# A nanobody series against CheD from Methanococcus maripaludis

The target was CheD, a probable chemoreceptor glutamine deamidase from Methanococcus maripaludis. Its site comprised a loop region from M45 to N56, the helical residues K59 and Y60, and a stretch from F93 to K105 containing a short strand, with S25 nearby. All structures and binding effects were predicted by computation, not measured. Numbering is sequential along each chain, not by an antibody scheme.

Target sequence: MVLKVKMGDIGVAKSPESIETLLGSCVAIILYDRGKKIGGVAHVMLPKSRNSSEKNPGKYANTAIPELINRMAKLGARKDKLTTKLAGGAAMFKCNSNTIDVGKKNIEASREEVKKMGLRIASEDLGGDTGRTITLSLKDGSVLVRTGSELKTI

Starting nanobody: QLQLVESGGGLVQAGGSLRLSCTASGSADIVGWFRQGPGKEREFVASIATASGYTYYADSVKGRFTISRDNAKNTLYLQMNSLKSEDTAVYYCAAGEFTRGQFEFTHWGKGTRVTVSS

Computed backbone of the complex, before any changes:
Amino acid sequence: MVLKVKMGDIGVAKSPESIETLLGSCVAIILYDRGKKIGGVAHVMLPKSRNSSEKNPGKYANTAIPELINRMAKLGARKDKLTTKLAGGAAMFKCNSNTIDVGKKNIEASREEVKKMGLRIASEDLGGDTGRTITLSLKDGSVLVRTGSELKTI
Amino acid sequence: QLQLVESGGGLVQAGGSLRLSCTASGSADIVGWFRQGPGKEREFVASIATASGYTYYADSVKGRFTISRDNAKNTLYLQMNSLKSEDTAVYYCAAGEFTRGQFEFTHWGKGTRVTVSS
């Protein structure tokens, strides 16, 4: 069974499920508890929210991580056992003087906020100019990254 | 149509301060300031995402300029401190939307002139 995570959302699941999301300039923050085989994905759209009572915590790097940890904890995961993977943050369109490229900003914010929470980053597949589909397998925590016809595991 | 009206421009000595204002007739996903100096292309200065309050600054103004917004008055401010002659420009208020993973500025004010003299 594959749980699909939409832009700005958070999904959590247990083995043997998988979690899939499609990324452009957004960043997937991927957490996995190997011992419990519990994982989660936040599909972060924007770098940070300054609102203390954010109603859509999955949209922002700084609010998504605590919410993702909390949802995984409700399934039995432990914060001290989590590893992190990051994917996405592509520059999907030609930028001009009238645009702000959020992909780079999402990468910077995601790395910063993961470090602030004391989480270890195990692998990354960030940047570039091509969209990605990622699939987290909860059996082993592997992340399959598809870019066009190319496949790799991170 | 979204209307953007700037005010607060003027002549100021180097090292001085100036505060720009922009009132908006409607809502946007991002509001900000651009500037165009003599013989130069328009360049980004600062912006604030209206839902999150997150701010973006050009490197050339970080630490000297502060963007803020009064939601109740739908008014955007740019506080400019430690002004330099290179800050001389027409400053444009701009508003935009979040589409396809980026902010795109689509609406522009007429601009307000800032002149920094030595």

Each candidate was made from, and compared with, the best design so far, called the parent sequence.

## 1. S52->F + Y56->D + G101->N

These mutations placed a ring in the binder's CDR2 loop, an acid just beyond it and an amide in CDR3. The starting nanobody had no reliable placement on CheD, so the old residues' contacts were unknown.

The variant was predicted to bind less tightly than the parent sequence and was dropped. It too lacked a reliable pose, leaving the loss unexplained.

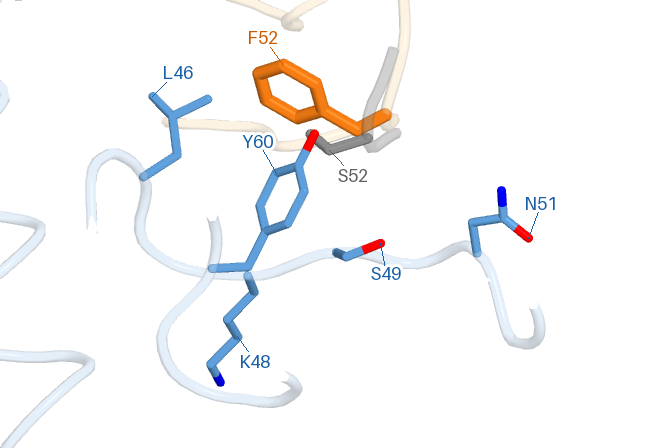
Binder mutation S52->F, with the old side chain gray, the new one orange, and target L46, K48, S49, N51 and Y60 blue. Only one of the repeated predictions is pictured each time, with dashes for its possible hydrogen bonds; the text goes by what most predictions agree on, which may be fewer bonds.

## 2. I30->Y + G53->Y + E104->F

This candidate added an aromatic residue to each binder CDR, at positions with no assignable contacts.

The computed outcome was a less stable complex, and the parent sequence stayed. Aromatic rings offer broad packing surfaces, but these brought no well-defined interface.

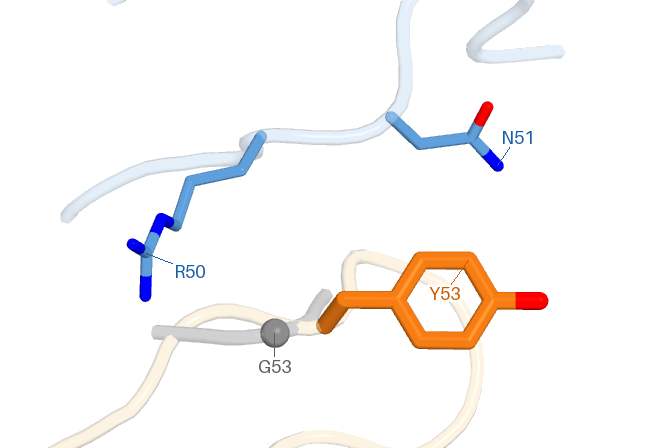
Binder mutation G53->Y, with target R50 and N51.

## 3. A51->S

Binder A51 in CDR2, whose partners were likewise unknown, gained a hydroxyl group.

The prediction suggested an about equally potent binder, and alanine was retained. The pose remained uncertain, so no contact could be ascribed to the serine.

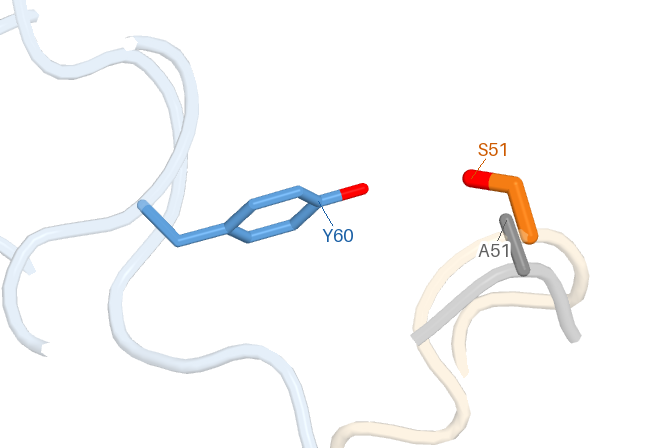
Binder mutation A51->S, with target Y60.

## 4. G53->R

Binder G53, also without assignable contacts, received a long, positively charged side chain.

This mutation seemed to help predicted binding greatly, and the candidate became the parent sequence. A defined pose emerged, in which binder R53 lay against target R50 and hydrogen-bonded both to its backbone and to target N51. Arginine's reach and hydrogen-bond donors probably suited this polar loop. Simple charge attraction was an unlikely reason, since target R50 was also positive.

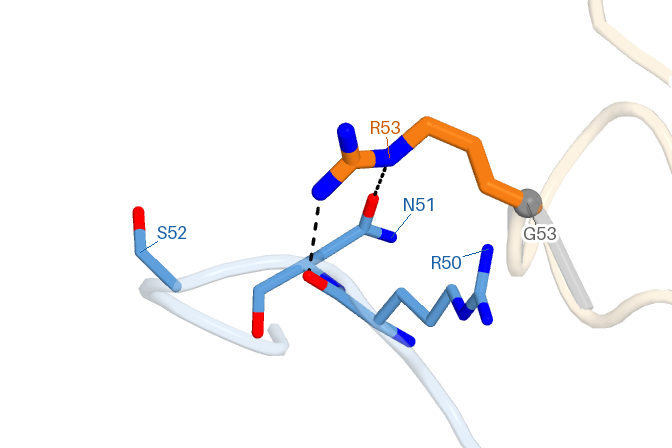
Binder mutation G53->R, with target R50, N51 and S52.

## 5. Q102->V

Binder Q102 in CDR3, which rested against target F93 and T99, became a shorter, nonpolar valine.

The variant was predicted to bind about as tightly as the parent sequence and was not kept. Valine preserved both contacts, suggesting that the amide was dispensable. Elsewhere, binder F98 parted from target V102, and binder R100 from target F93.

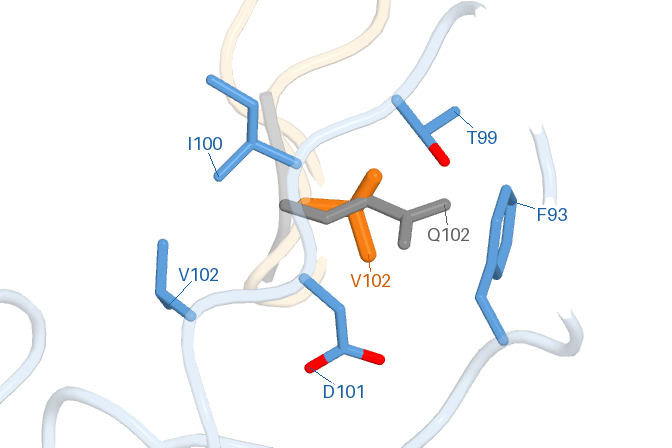
Binder mutation Q102->V, with target F93, T99, I100, D101 and V102.

## 6. S52->F + R53->A + Q102->V

Binder S52 had nestled against target S49 and Y60, sharing a backbone hydrogen bond with target R50. Binder R53 had engaged target R50 and N51, and binder Q102 had touched target F93 and T99.

The modelled complex was strongly destabilized, and the candidate was discarded. No dependable pose survived. Since valine alone had been tolerated, the CDR2 mutations were the likelier cause: phenylalanine may have crowded a tight space, while alanine lacked arginine's hydrogen-bonding side chain.

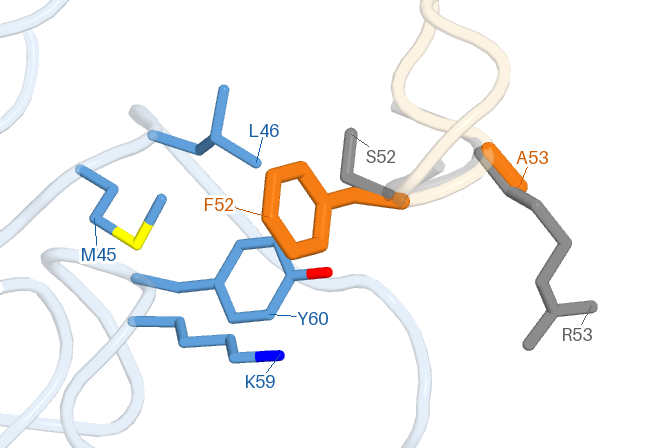
Binder mutations S52->F + R53->A, with the old binder laid onto the new pose beside target M45, L46, K59 and Y60.

## 7. G101->Y

Tyrosine replaced binder G101, a CDR3 residue whose backbone hydrogen-bonded to target S25.

The resulting binder was expected to be less potent, so glycine stayed. Tyrosine kept the hydrogen bond and reached target M92 and F93, and other contacts formed with target S97 and K48. However, binder Y56, F98 and R100 lost their packing against target I100, V102 and F93, respectively. The ring may have gained its contacts by displacing more useful ones.

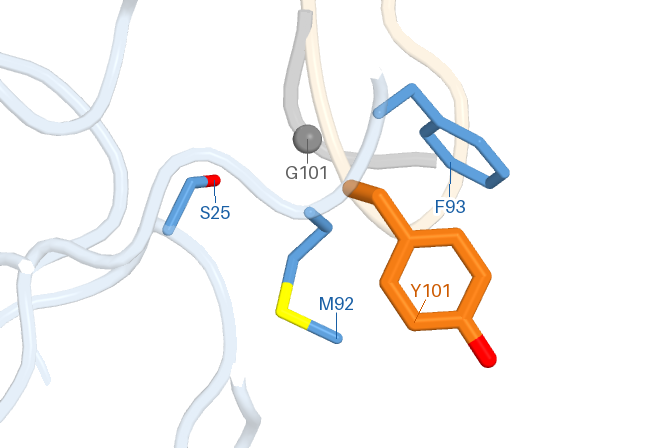
Binder mutation G101->Y, with target S25, M92 and F93.

## 8. S47->D + Y54->R + F103->N

Binder S47 had grazed target I100, and binder Y54 had lain against target P47 and K48. Binder F103 had covered target L46 and V102 while pairing its backbone with that of I100.

The combination appeared to hurt predicted binding severely and was rejected. The nanobody could no longer be placed reliably. Plausible causes included the loss of two packing rings, an acid beside nonpolar target I100 and a positive charge near target K48, but their effects could not be separated.

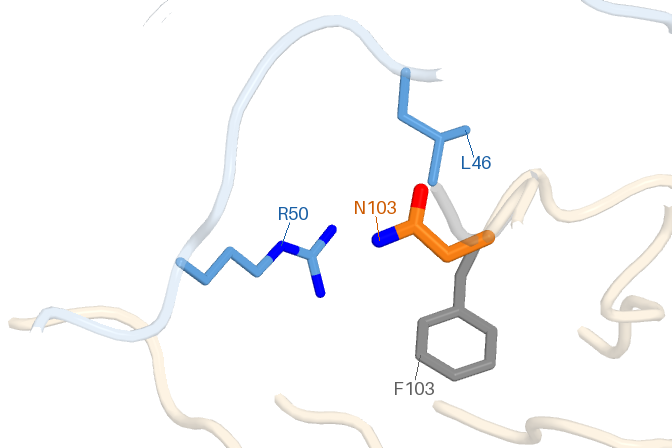
Binder mutation F103->N, with the old binder laid onto the new pose beside target L46 and R50.

## 9. S52->A + T55->D + Q102->S

Binder S52 had contacted target S49, R50 and Y60, whereas binder T55 had only brushed R50. Binder Q102 had leaned on target F93 and T99.

This variant was predicted to bind far less tightly than the parent sequence, which stood. Its pose was too uncertain to reveal why. An acid near target R50 might look complementary, but any such benefit failed to rescue a combination that also removed a hydroxyl at 52 and shortened residue 102.

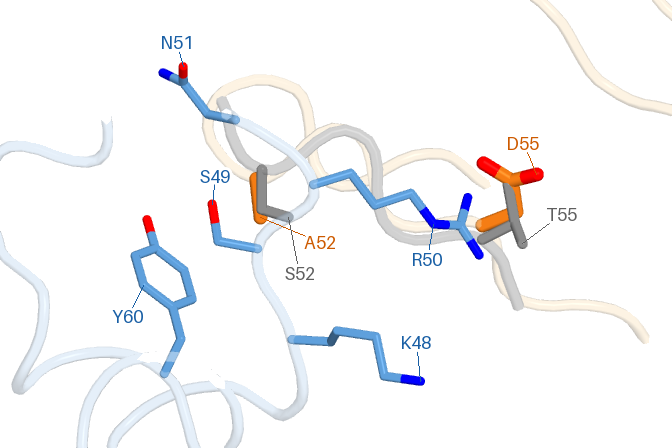
Binder mutations S52->A + T55->D, with target K48, S49, R50, N51 and Y60.

## 10. A51->E + R53->G + T55->P

The backbone of binder A51 had hydrogen-bonded to target N51. Binder R53 had held target R50 and N51, with binder T55 at the edge of R50.

The computed stability of the complex was essentially unchanged, and the parent sequence was retained. Binder E51 kept the backbone bond and formed a salt bridge with target K59, although it approached the like-charged target E54. Binder G53 scarcely reached target R50, but binder P55 packed against it, and some CDR3 contacts shifted. The gains may have offset the missing arginine, which was evidently not the only way to secure this loop.

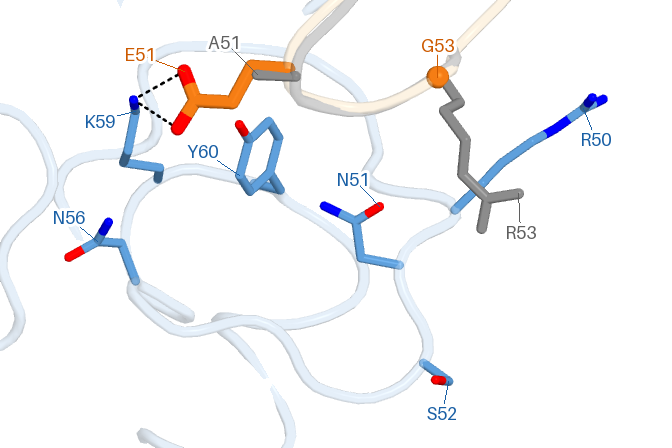
Binder mutations A51->E + R53->G, with target R50, N51, S52, N56, K59 and Y60.

## 11. E104->D

Binder E104 in CDR3, which lay against target T99, was shortened without changing its charge.

Predicted potency remained about equal, and the mutation was not adopted. Aspartate only skimmed target N98 and T99, and binder F98 lost contact with target V102. New packing of binder Y56 against target P47, and of binder F103 against target I100, may have compensated.

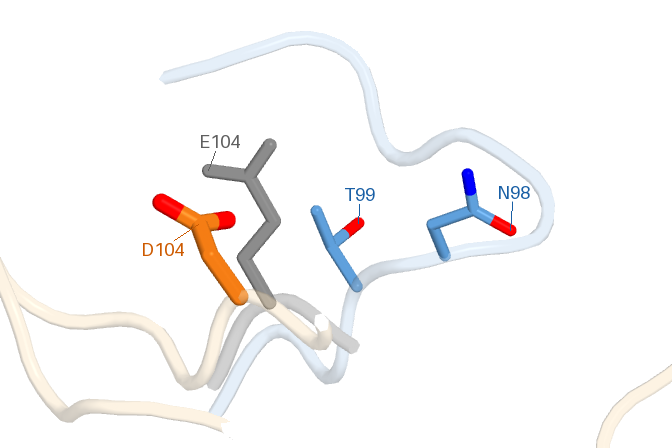
Binder mutation E104->D, with target N98 and T99.

## 12. E104->T

The same binder glutamate beside target T99 became a neutral, branched threonine.

This seemed to help predicted binding slightly, and the candidate became the parent sequence. Threonine also rested on target T99, so the contacts did not explain the gain. Its preference for an extended backbone might have offered a marginal advantage beside the target strand.

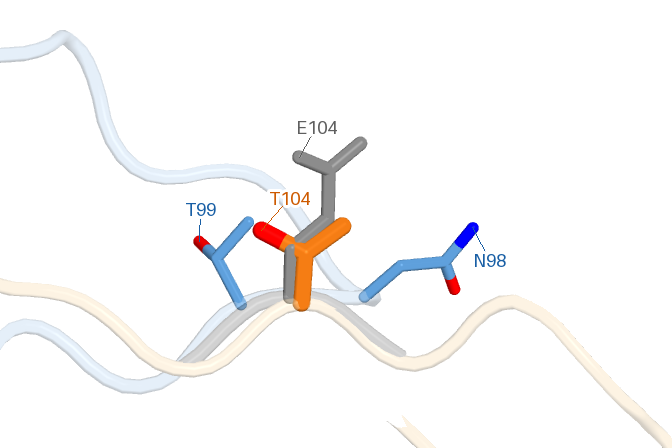
Binder mutation E104->T, with target N98 and T99.

## 13. A51->E + F98->Y + F103->Y

Binder A51 had made its backbone bond to target N51. In CDR3, F98 had touched target M45 and L46, while F103 had touched target L46 and V102 and paired with the backbone of I100.

The variant was predicted to bind more tightly, and all three mutations were carried forward. Those contacts persisted, and binder E51 again bridged to target K59 despite nearby target E54. Binder Y103 added packing against target I100, while binder G101 exchanged its hydrogen bond to target S25 for one to the backbone of target V102. The salt bridge and a closer fit along the strand could both have contributed, but no mutation could be credited alone.

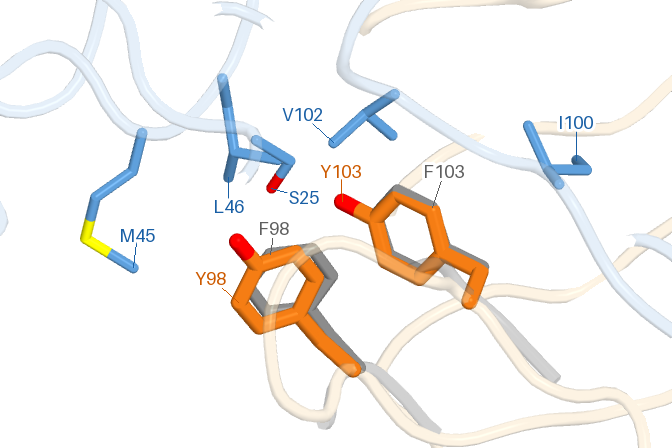
Binder mutations F98->Y + F103->Y, with target S25, M45, L46, I100 and V102.

## 14. T55->L

Binder T55, in glancing contact with target R50, became a larger, nonpolar leucine.

The modelled complex was about as stable as before, so threonine stayed. Leucine packed against target R50, and binder Y56 and Y98 gained contacts with target V102 and M45, respectively. These gains may have been cancelled as binder R53 approached the positive charge of target R50 and binder R100 left target F93.

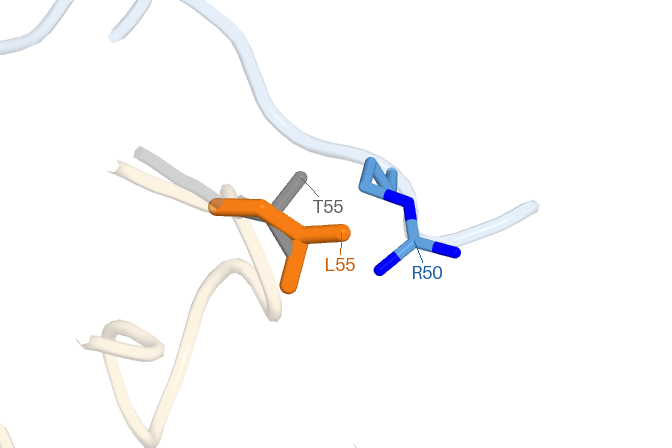
Binder mutation T55->L, with target R50.

## 15. T104->E

Binder T104, resting on target T99, was returned to glutamate.

The binder was expected to be about equally potent, and the parent sequence kept threonine. Glutamate maintained the contact, and binder R53 added packing against target N51. Threonine's earlier advantage thus appeared marginal or dependent on the surrounding sequence.

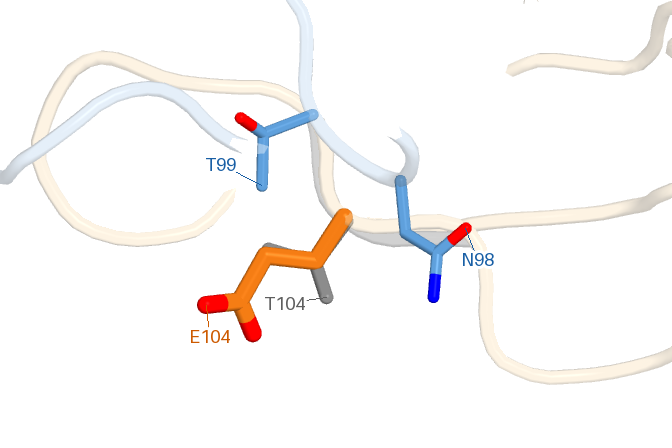
Binder mutation T104->E, with target N98 and T99.

## The final design and the demands of the site

Candidate 13 was the best overall, carrying A51->E + G53->R + F98->Y + F103->Y + E104->T. It was predicted to bind far better than the start, with moderate confidence in the modelled interface.

Final nanobody: QLQLVESGGGLVQAGGSLRLSCTASGSADIVGWFRQGPGKEREFVASIATESRYTYYADSVKGRFTISRDNAKNTLYLQMNSLKSEDTAVYYCAAGEYTRGQYTFTHWGKGTRVTVSS

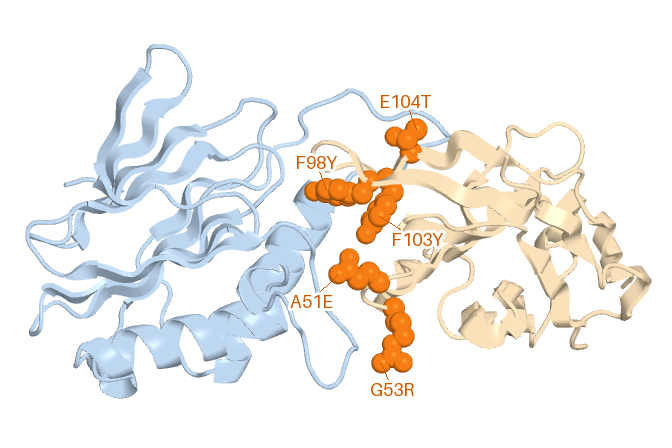
The whole final complex, with the target pale blue, the binder pale orange and the side chains that differ from the start as orange spheres.

The predictions favored a binder that engaged both the target's polar loop and its short strand. In CDR2, arginine at 53 gave the clearest single gain, hydrogen-bonding to target R50 and N51. The favored loop also had glutamate at 51 opposite target K59, a small serine at 52, and an aromatic ring at 54 against target P47 and K48, although the support for these came from combined mutations.

In CDR3, the predictions favored aromatic rings at 98 and 103 over target M45, L46, I100 and V102, together with glycine at 101. Binder G101, Y103 and F105 paired their backbones with target V102, I100 and N98, supported by framework residues F34, R42, F44, Y56 and W108. Binder positions 55, 102 and 104 tolerated several side chains, with at most a slight preference for threonine at 104.

The predictions disfavored a bulky ring at binder position 101, and combinations that replaced S52, stripped the rings from 54 and 103, or removed R53 without compensating contacts.